Reading a Binder Interface on an AHH Domain, Step by Step

The target is the AHH domain-containing protein from a Polyangiaceae bacterium; the stretch used here may be only one domain of it. The binder is a minibinder of 72 residues. Every structure and every outcome below is computed from modelled complexes of the two proteins, and none has been measured.

Target sequence: MKKALENSVFKFKRKAGESTHHIVPIESNVEGAERCRKLLDKLKLNIDEEYNGVFLPMYKNSPNPGGAIVHATLDNPVYYKKVLDSLRKATSQADAIRRLRRIRETLLDGTFYHANL

The site on the target combines helix and loop. Its helical part offers Ala72, Thr73, Pro77, Val78, Lys81, Tyr113 and His114. Its loops offer Val30, Glu31, Tyr59, Lys60, Asn61, Ile69, Val70, Asp75 and Asn76. It is therefore a mixed surface: greasy patches, aromatic rings, and a few charged or polar groups.

Starting design: SLEEMKRRFEERKAAYDRRIVALLDELENAGEEDREAVERKLLDLVKEYQEFVNRDLQAIDRKAAELAAAAQ

Computed backbone of the complex, before any changes:
């Protein structure tokens, strides 16, 4: 994931105290997570591509000048429901990619839980 | 012990996950007049969950690093 983000056209760079976050996770068993994975598979999206990744502060006390959502807090059922509900609206594979990139933007600017996704 | 800290964290996290799922179900079944109140409860619970994770998961990760360093 890190190389996919850094080598993308967006040229993301991992900052100090940041973790690599999969928007749809590889292994979580929290309610909704497996449904998100199944939807990516149905859409034929690759879970390790840049559109499913973001660099986030790992903990609350990590450097976070942009006010991003803290990575450690995202493994919860509200997060997965919002991701799933957004991806369910996708009208095409390209639209699903745009929605994942929009989700990434709302994680980075801290608006995710209040955003209209 | 680290193992006990991890077990307690997972138990508390599972309890939070169940509370969140119950509120999500309540929100789905809420009438128009109740929706705002349920949404407010849900956002408050998410905030409480974030505080729990920020405190307890970081403590576990520090303890694990401390034990790994001591083993060298």
């Amino acid at each position: 994931m890190k190389k996919a983000l850094e080598n993308s056209v967006f040229k993301f760079k991992r900052k100090a105290g940041e973790s690599t976050h999969h928007i749809v996770p590889i292994e979580s068993n929290v309610e909704g997570a497996e449904r998100c994975r199944k939807l990516l598979d149905k859409l034929k999206l690759n879970i390790d591509e840049e559109y499913n990744g973001v660099f986030l502060p790992m903990y609350k006390n990590s450097p976070n000048p942009g006010g991003a959502i803290v990575h450690a807090t995202l493994d919860n059922p509200v997060y997965y429901k919002k991701v799933l509900d957004s991806l369910r609206k996708a009208t095409s594979q390209a639209d699903a990619i745009r929605r994942l990139r929009r989700i990434r933007e709302t994680l980075l600017d801290g608006t995710f839980y209040h955003a209209n996704l | 012990s680290l193992e006990e800290m991890k077990r307690r964290f997972e138990e508390r996290k599972a309890a939070y996950d169940r509370r969140i799922v119950a509120l999500l179900d309540e929100l789905e079944n809420a009438g128009e007049e109740d929706r705002e109140a349920v949404e407010r409860k849900l956002l408050d619970l998410v905030k409480e969950y974030q505080e729990f994770v920020n405190r307890d998961l970081q403590a576990i990760d520090r303890k694990a690093a401390e034990l790994a360093a001591a083993a060298q």

Two binder helices cover this site. On helix 1, Lys13, Asp17, Ile20, Val21 and Leu24 face the target; on helix 2, the contacts run from Leu42 to Asp61. The starting design is the first working design. Each step is compared with the working design of that moment, and a substitution is carried forward only if the step replaces it.

How is the thermodynamic favourability of binding affected by K13Q + Q58I, one substitution on each helix?

Prediction: it goes down, by a large margin. The working design stays as it is. Binder Lys13 forms a salt bridge with target Asp75, and its side chain hydrogen-bonds to that residue's backbone. Gln13 keeps only a marginal touch. At the other end of the site, Gln58 hydrogen-bonds to target Asn61 and lies against Tyr59; Ile58 keeps only the Tyr59 contact. A likely reason is that neutral Gln cannot replace the charge pairing of Lys, though the two changes are not separated.

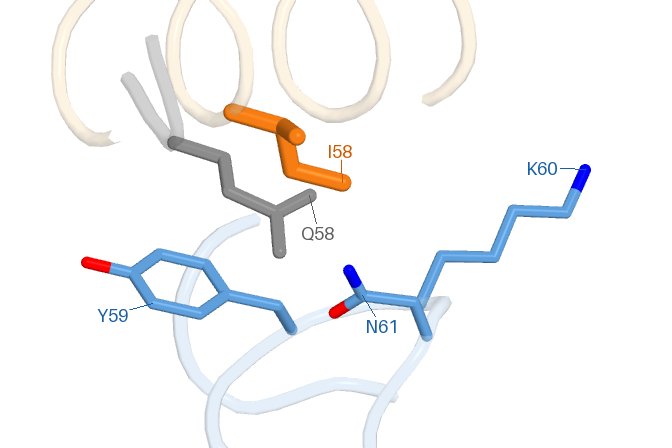
Q58I in close-up, with the old side chain gray, the new one orange, and target residues Tyr59, Lys60 and Asn61 blue. Throughout, dashed lines are the polar contacts of just the one model drawn; only those that persist from model to model count as bonds in the text.

Can you tell me, please, whether binding to the target gets worse or better with K13Y + L43W?

Prediction: worse, most likely, and by a lot. The working design is unchanged. Lys13 again starts from its salt bridge and hydrogen bond with target Asp75, while binder Leu43, on helix 2, rests against target His114. With Tyr13 and Trp43 the model settles on no reliable placement, so there are no new contacts to read. Tyr carries no positive charge to offer Asp75, which may be part of the problem; the share due to Trp43 is unknown.

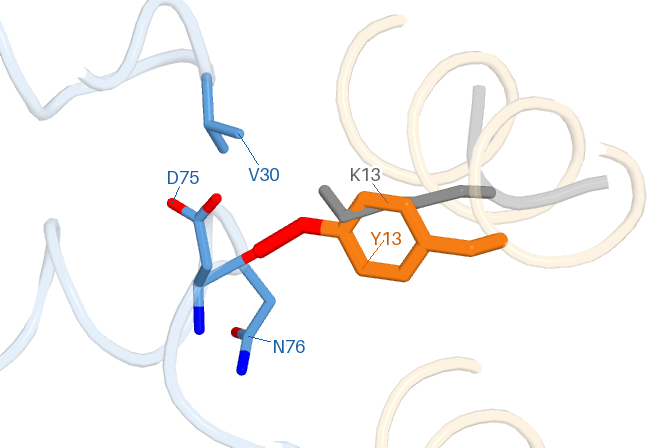
K13Y in close-up, with target residues Val30, Asp75 and Asn76.

If we make K13V + L24Y, both on helix 1, do we lose affinity?

Prediction: yes, affinity falls, and steeply. The working design stands. Binder Leu24 sits over target Pro77, Val78 and Lys81, a largely greasy patch, and Lys13 holds Asp75 as before. The variant's pose is not dependable, so neither Val13 nor Tyr24 can be credited with a contact. Val is uncharged and cannot form the salt bridge, a plausible cause, but the effect of Tyr24 cannot be told apart from it.

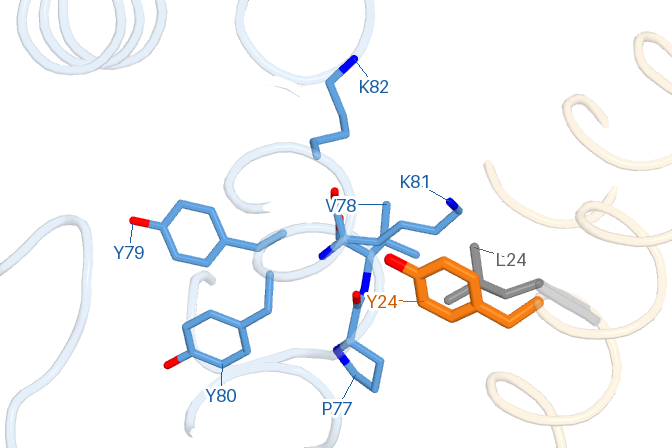
L24Y laid onto the earlier design's pose, with target residues Pro77 to Lys82.

How is the thermodynamic favourability of binding affected by L24I + N54I + R62E?

Prediction: it goes down, plainly but not drastically. The working design remains. Ile24 keeps all three of Leu24's neighbours: target Pro77, Val78 and Lys81. On helix 2, Ile54 keeps Asn54's contact with Lys60 and adds Thr73. Arg62, which had only a glancing contact with Asn61, becomes a Glu with none. The visible cost lies elsewhere: binder Gln58 loses both its contact with Tyr59 and its hydrogen bond to Asn61. That loss may explain the decline, but which substitution causes it is unclear.

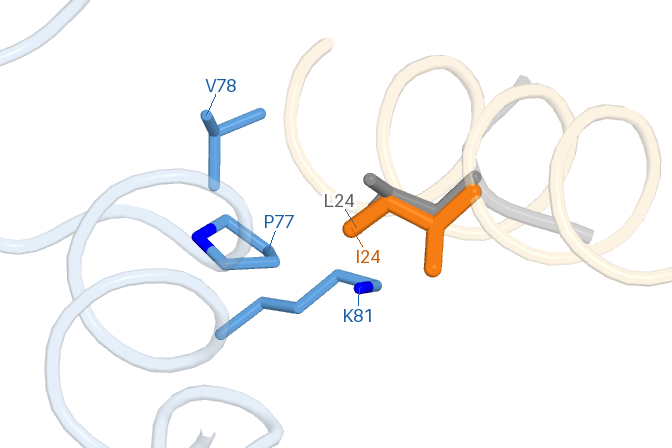
L24I in close-up, with target residues Pro77, Val78 and Lys81.

Can you tell me, please, whether binding to the target gets worse or better with the V21T + Y49H variant?

Prediction: worse, most likely, and by a large margin. The working design is kept. Binder Val21, on helix 1, lies against target Glu31 and Pro77; Thr21 hardly reaches either. Binder Tyr49, on helix 2, covers target Thr73 and Asn76, and its side chain hydrogen-bonds to the backbone of Asp75. His49 loses that bond and Thr73, leaving faint contact with Asp75 and Asn76. The smaller ring of His probably covers less of this surface, although Thr21 weakens its own contacts too.

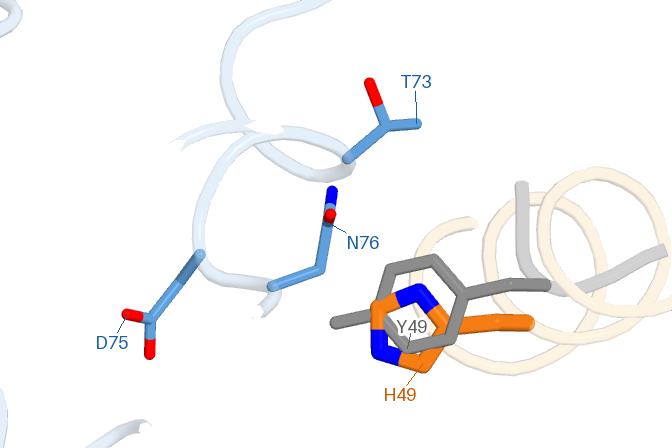
Y49H in close-up, with target residues Thr73, Asp75 and Asn76.

If we make L24Q + L43I + V46H, do we lose affinity?

Prediction: yes, affinity falls, and heavily. Nothing is carried forward. The three original side chains are all greasy: Leu24 sits over target Pro77, Val78 and Lys81, Leu43 against His114, and Val46 against Val78 and Tyr113. The variant has no trustworthy pose, so its contacts cannot be listed. Putting polar Gln and His where greasy side chains were buried is a reasonable suspect, but the three changes arrive together.

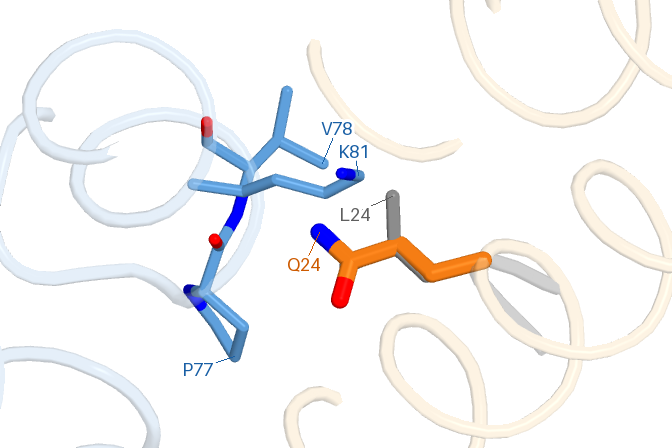
L24Q laid onto the earlier design's pose, with target residues Pro77, Val78 and Lys81.

How is the thermodynamic favourability of binding affected by F52M + Q58D, both on helix 2?

Prediction: it goes up, by a plain margin. This variant becomes the working design. Residue 52 has no steady contact with the target either as Phe or as Met. Asp58 keeps the hydrogen bond to target Asn61 but gives up Gln58's contact with Tyr59. Elsewhere, binder Leu43 gains Tyr113, Leu24 loses Val78, and Asp61 loses its hydrogen bond and its contact with Tyr59. More is lost than gained, so the contacts do not explain the improvement, and neither substitution can claim it alone.

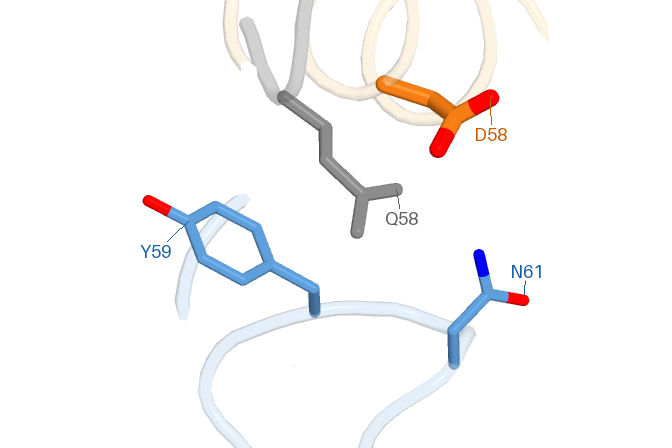
Q58D in close-up, with target residues Tyr59 and Asn61.

Can you tell me, please, whether binding to the target gets worse or better with D17E + I20S + Q50N?

Prediction: worse, most likely, by a plain margin. The working design, with Met52 and Asp58, stays. On helix 1, Glu17 keeps Asp17's contact with target Pro77 and adds Val30, while Ser20 nearly lets go of Pro77 and Val78, which Ile20 had covered. On helix 2, Asn50 still meets Thr73. Binder Tyr16 gains Asn76, but Lys13 and Tyr49 both lose their hydrogen bonds to the backbone of Asp75, and Leu42 loses Val78. Small, polar Ser is probably a poor match for the greasy pair.

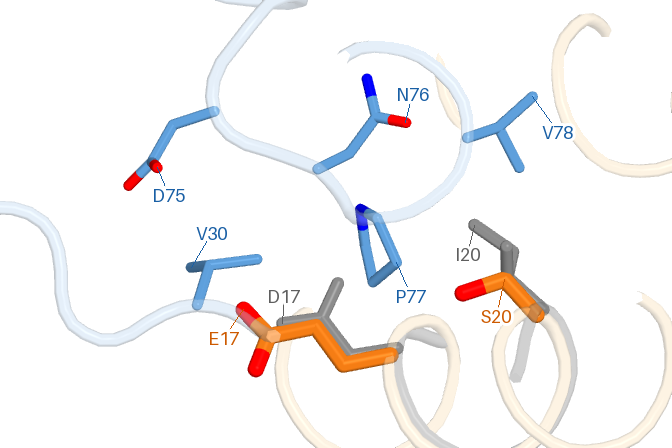
D17E and I20S in close-up, with target residues Val30, Asp75, Asn76, Pro77 and Val78.

If we make I20L + L57F, do we lose affinity?

Prediction: no, we gain it, and by a large margin. This variant is the new working design. On helix 1, Leu20 keeps Ile20's contacts with target Pro77 and Val78 and adds Asn76. On helix 2, Phe57 keeps Leu57's contact with Tyr59 and adds Ala72. Binder Leu24 also recovers Val78. The wider greasy contact probably helps, but the two substitutions share the credit until something separates them.

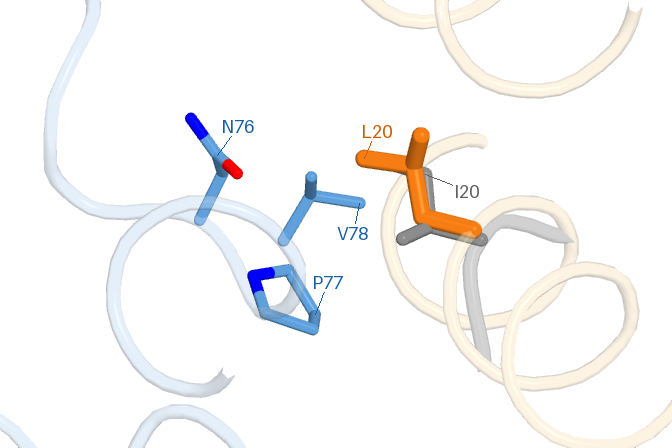
I20L in close-up, with target residues Asn76, Pro77 and Val78.

How is the thermodynamic favourability of binding affected by V46A + Q50N + D58N, all on helix 2?

Prediction: it goes down, by a large margin. The working design holds. Before the change, binder Val46 lies against target Val78 and Tyr113, Gln50 against Thr73, and Asp58 hydrogen-bonds to Asn61. Afterwards the model commits to no pose, so the fate of each contact is unknown. Ala is smaller than Val and would offer less greasy surface to Val78 and Tyr113, one possible reason among three changes.

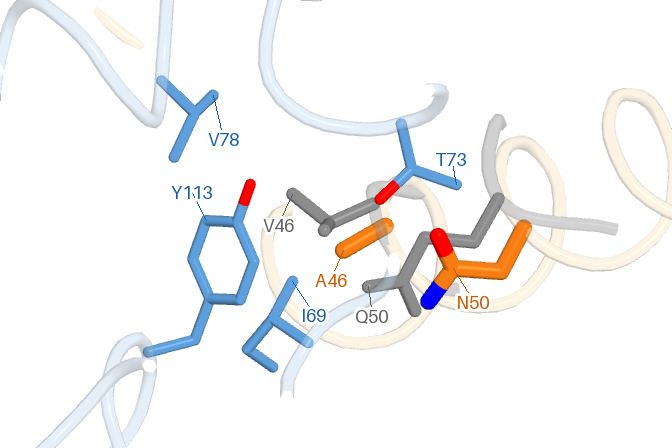
V46A and Q50N laid onto the earlier design's pose, with target residues Ile69, Thr73, Val78 and Tyr113.

Can you tell me, please, whether binding to the target gets worse or better with V46A + F57H?

Prediction: worse, most likely, and severely so. The working design is retained. Val46 starts from the same contacts with target Val78 and Tyr113, and Phe57 from its contacts with Tyr59 and Ala72. Again the variant gives no pose worth reading. Both changes reduce greasy surface, Ala by being small and His by being more polar, which fits the drop without showing which matters more.

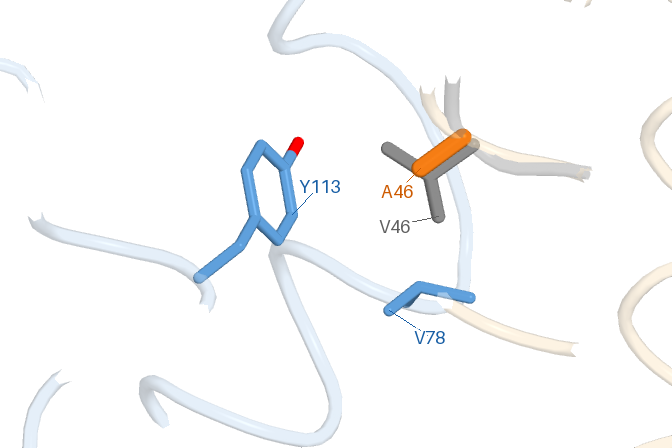
V46A laid onto the earlier design's pose, with target residues Val78 and Tyr113.

If we make D17F + L20F + R35Q, do we lose affinity?

Prediction: yes, affinity falls, by a plain margin. The working design is not replaced. Phe17 gains target Val30 and Asn76 while keeping Pro77. Phe20 keeps Pro77 and Val78 but loses Asn76. Residue 35, on helix 2, has no steady contact before or after. Nearby, binder Lys13 loses its hydrogen bond and its close contact with Asp75, and Val21 loses Pro77. Large rings at 17 and 20 may disturb these neighbours, so added contact at one position is not a net gain.

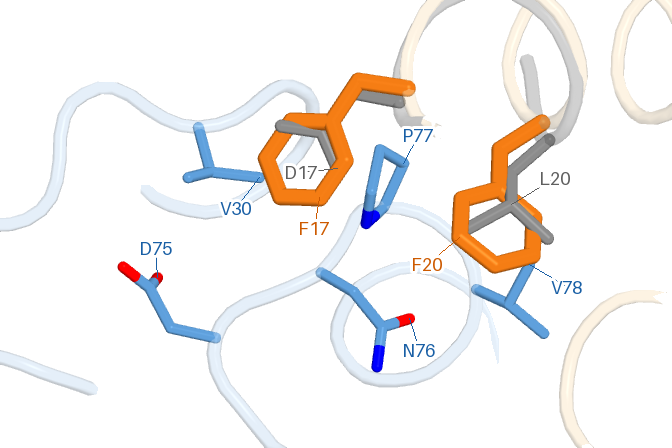
D17F and L20F in close-up, with target residues Val30, Asp75, Asn76, Pro77 and Val78.

How is the thermodynamic favourability of binding affected by D17Y + V53S, one substitution on each helix?

Prediction: it goes down, by a large margin. The working design stays. Binder Asp17 touches target Pro77, and Val53, on helix 2, sits against Ala72 and Thr73. The variant's placement is too uncertain to show what Tyr17 or Ser53 does. Ser is more polar than Val and suits a contact with Ala72 less well, which may contribute; Tyr17 could equally be responsible.

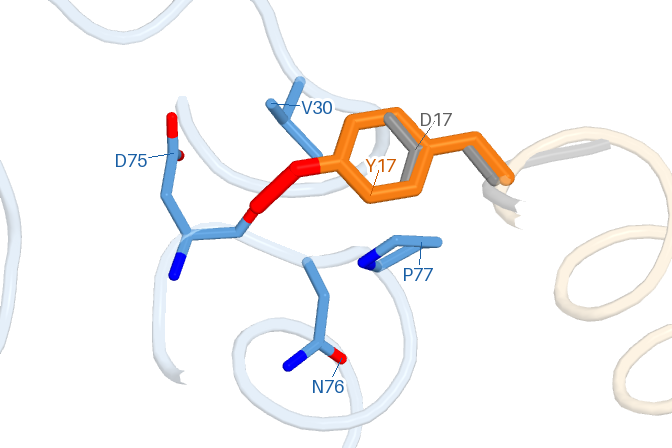
D17Y in close-up, with target residues Val30, Asp75, Asn76 and Pro77.

Can you tell me, please, whether binding to the target gets worse or better with L42V + N54W + F57W, all on helix 2?

Prediction: worse, most likely, by a plain margin. The working design is kept. Val42 holds Leu42's contact with target Val78. Trp54 keeps Lys60 and adds Thr73, while Trp57 keeps Tyr59 but loses Ala72. One contact is gained and one lost, so the contacts do not settle the matter. Bulky Trp may simply fit less well here, but no single change can be blamed.

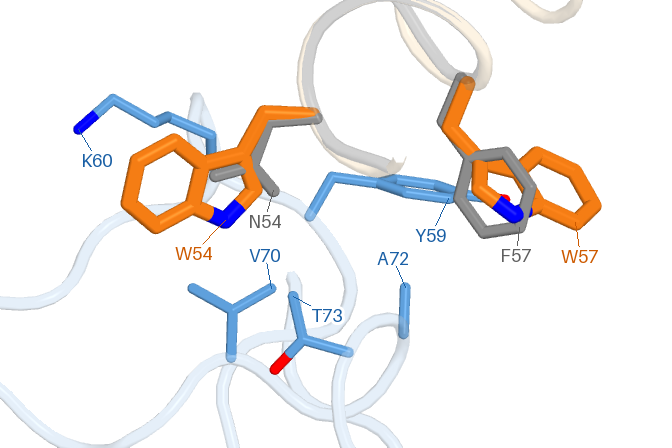
N54W and F57W in close-up, with target residues Tyr59, Lys60, Val70, Ala72 and Thr73.

If we make L42I + F57L + D61G, do we lose affinity?

Prediction: no, we gain it, by a plain margin. This variant takes over as the working design. Ile42 keeps the contact with target Val78. Leu57, a return to the starting residue, keeps Tyr59 and gives up Ala72. Residue 61 has no steady contact as Asp or as Gly. The contacts at these positions do not grow, so they leave the gain unexplained. They do suggest that Phe57 is not essential to a good prediction.

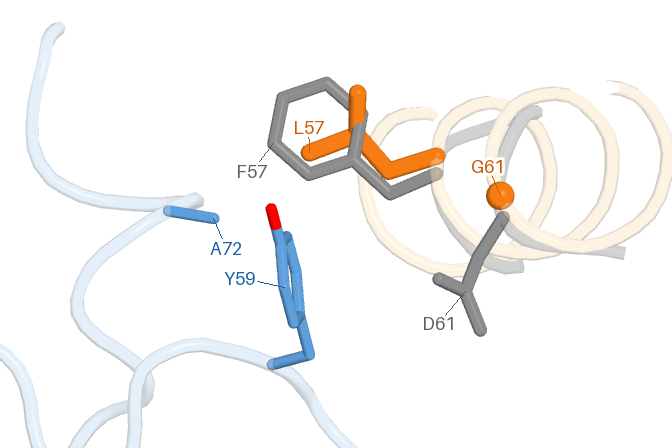
F57L and D61G in close-up, with target residues Tyr59 and Ala72.

How is the thermodynamic favourability of binding affected by D17E + L57M?

Prediction: it goes down, by a large margin. The working design remains. Glu17 keeps target Pro77 and reaches Val30, just as it did when tried before, and Met57 keeps Leu57's contact with Tyr59. The recorded loss is at binder Lys13, whose hydrogen bond to the backbone of Asp75 disappears. That may account for part of the fall, but it seems a small change for so large an effect, and the pair is not separated.

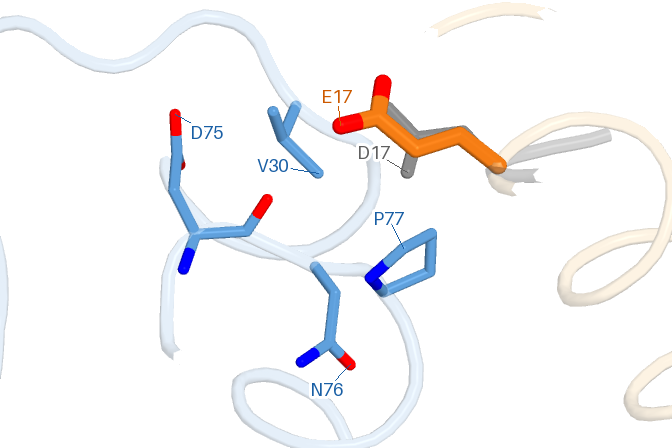
D17E in close-up, with target residues Val30, Asp75, Asn76 and Pro77.

Can you tell me, please, whether binding to the target gets worse or better with V21T + L43R?

Prediction: worse, most likely, and by a lot. The working design is unchanged. Binder Val21 lies against target Glu31 and Pro77, and Leu43 against Tyr113. No dependable pose emerges for the variant. Both substitutions put more polar side chains in greasy positions, and Arg43 also brings a charge, a plausible reason for the collapse that leaves their separate shares open.

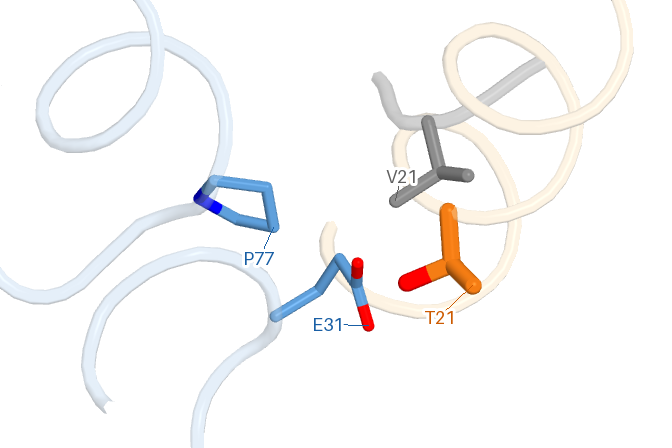
V21T in close-up, with target residues Glu31 and Pro77.

If we make A37R + N54F, both on helix 2, do we lose affinity?

Prediction: no, affinity is kept, at about the same level. The working design is not replaced. Residue 37 has no steady contact with the target as Ala or as Arg. Phe54 keeps Asn54's contact with target Lys60 and adds Val70 and Thr73. The extra contact brings no predicted benefit, and the contacts do not say why.

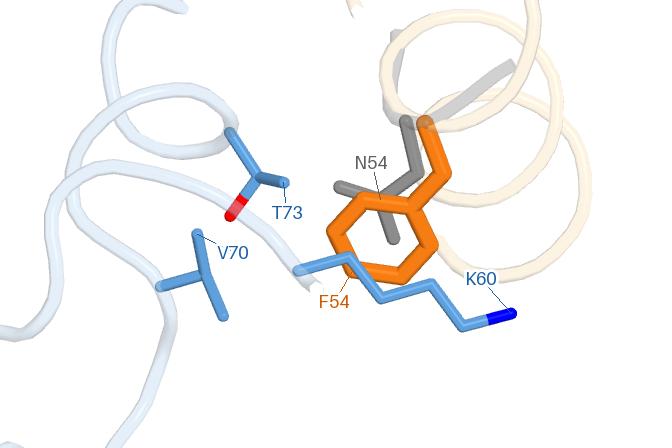
N54F in close-up, with target residues Lys60, Val70 and Thr73.

How is the thermodynamic favourability of binding affected by L24W + I42V?

Prediction: it is essentially unaffected. The working design stays in place. Trp24 keeps target Val78 and Lys81, trades Pro77 for Lys82, and so covers a shifted patch of similar extent. Val42 still meets Val78. Binder Glu28 now sits near target Asp85, and two negative charges close together should be mildly unfavourable, which may offset any benefit.

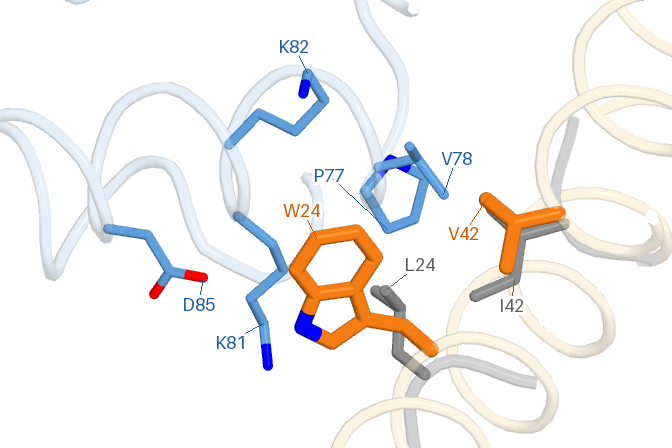
L24W and I42V in close-up, with target residues Pro77, Val78, Lys81, Lys82 and Asp85.

The best design overall is therefore the one reached with L42I + F57L + D61G. Relative to the start it carries I20L, L42I, F52M, Q58D and D61G, and its binding is predicted to be far better.

Final design: SLEEMKRRFEERKAAYDRRLVALLDELENAGEEDREAVERKILDLVKEYQEMVNRDLDAIGRKAAELAAAAQ

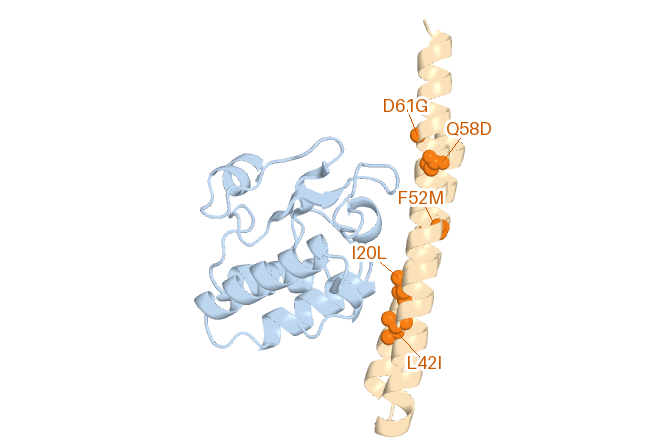
The whole final complex, target pale blue and binder pale orange, with the side chains that differ from the start as orange spheres.

What does this target want from a binder? The predictions favor a positive charge at binder position 13, facing target Asp75: Gln, Tyr and Val there all came with large losses, though always alongside another change. They favor Tyr at 49, which also reaches Asp75; His is the only alternative tried.

Between these polar points, the target's Pro77, Val78 and Tyr113 call for greasy side chains. Val21, Leu43 and Val46 fared best as they were. At 20, Leu belongs to a large gain, while Ser and Phe belong to losses. Position 24 tolerates Trp in one pairing, but Gln and Tyr came with steep drops. At 42, Ile and Val both keep the Val78 contact. Val53 is best left greasy, on the evidence of one paired change to Ser.

Toward Tyr59 and Asn61, Leu or Phe at 57 and Asp at 58 appear in the improved designs. At 54, larger side chains add contacts without any predicted gain. At 17, Glu, Phe and Tyr all came with losses, so the short Asp looks the safer choice.

The things to avoid are losing the charge at 13, placing polar groups against the greasy patch, and assuming that more contact means better binding. Because the substitutions came in groups, these remain leanings of the predictions, not isolated effects.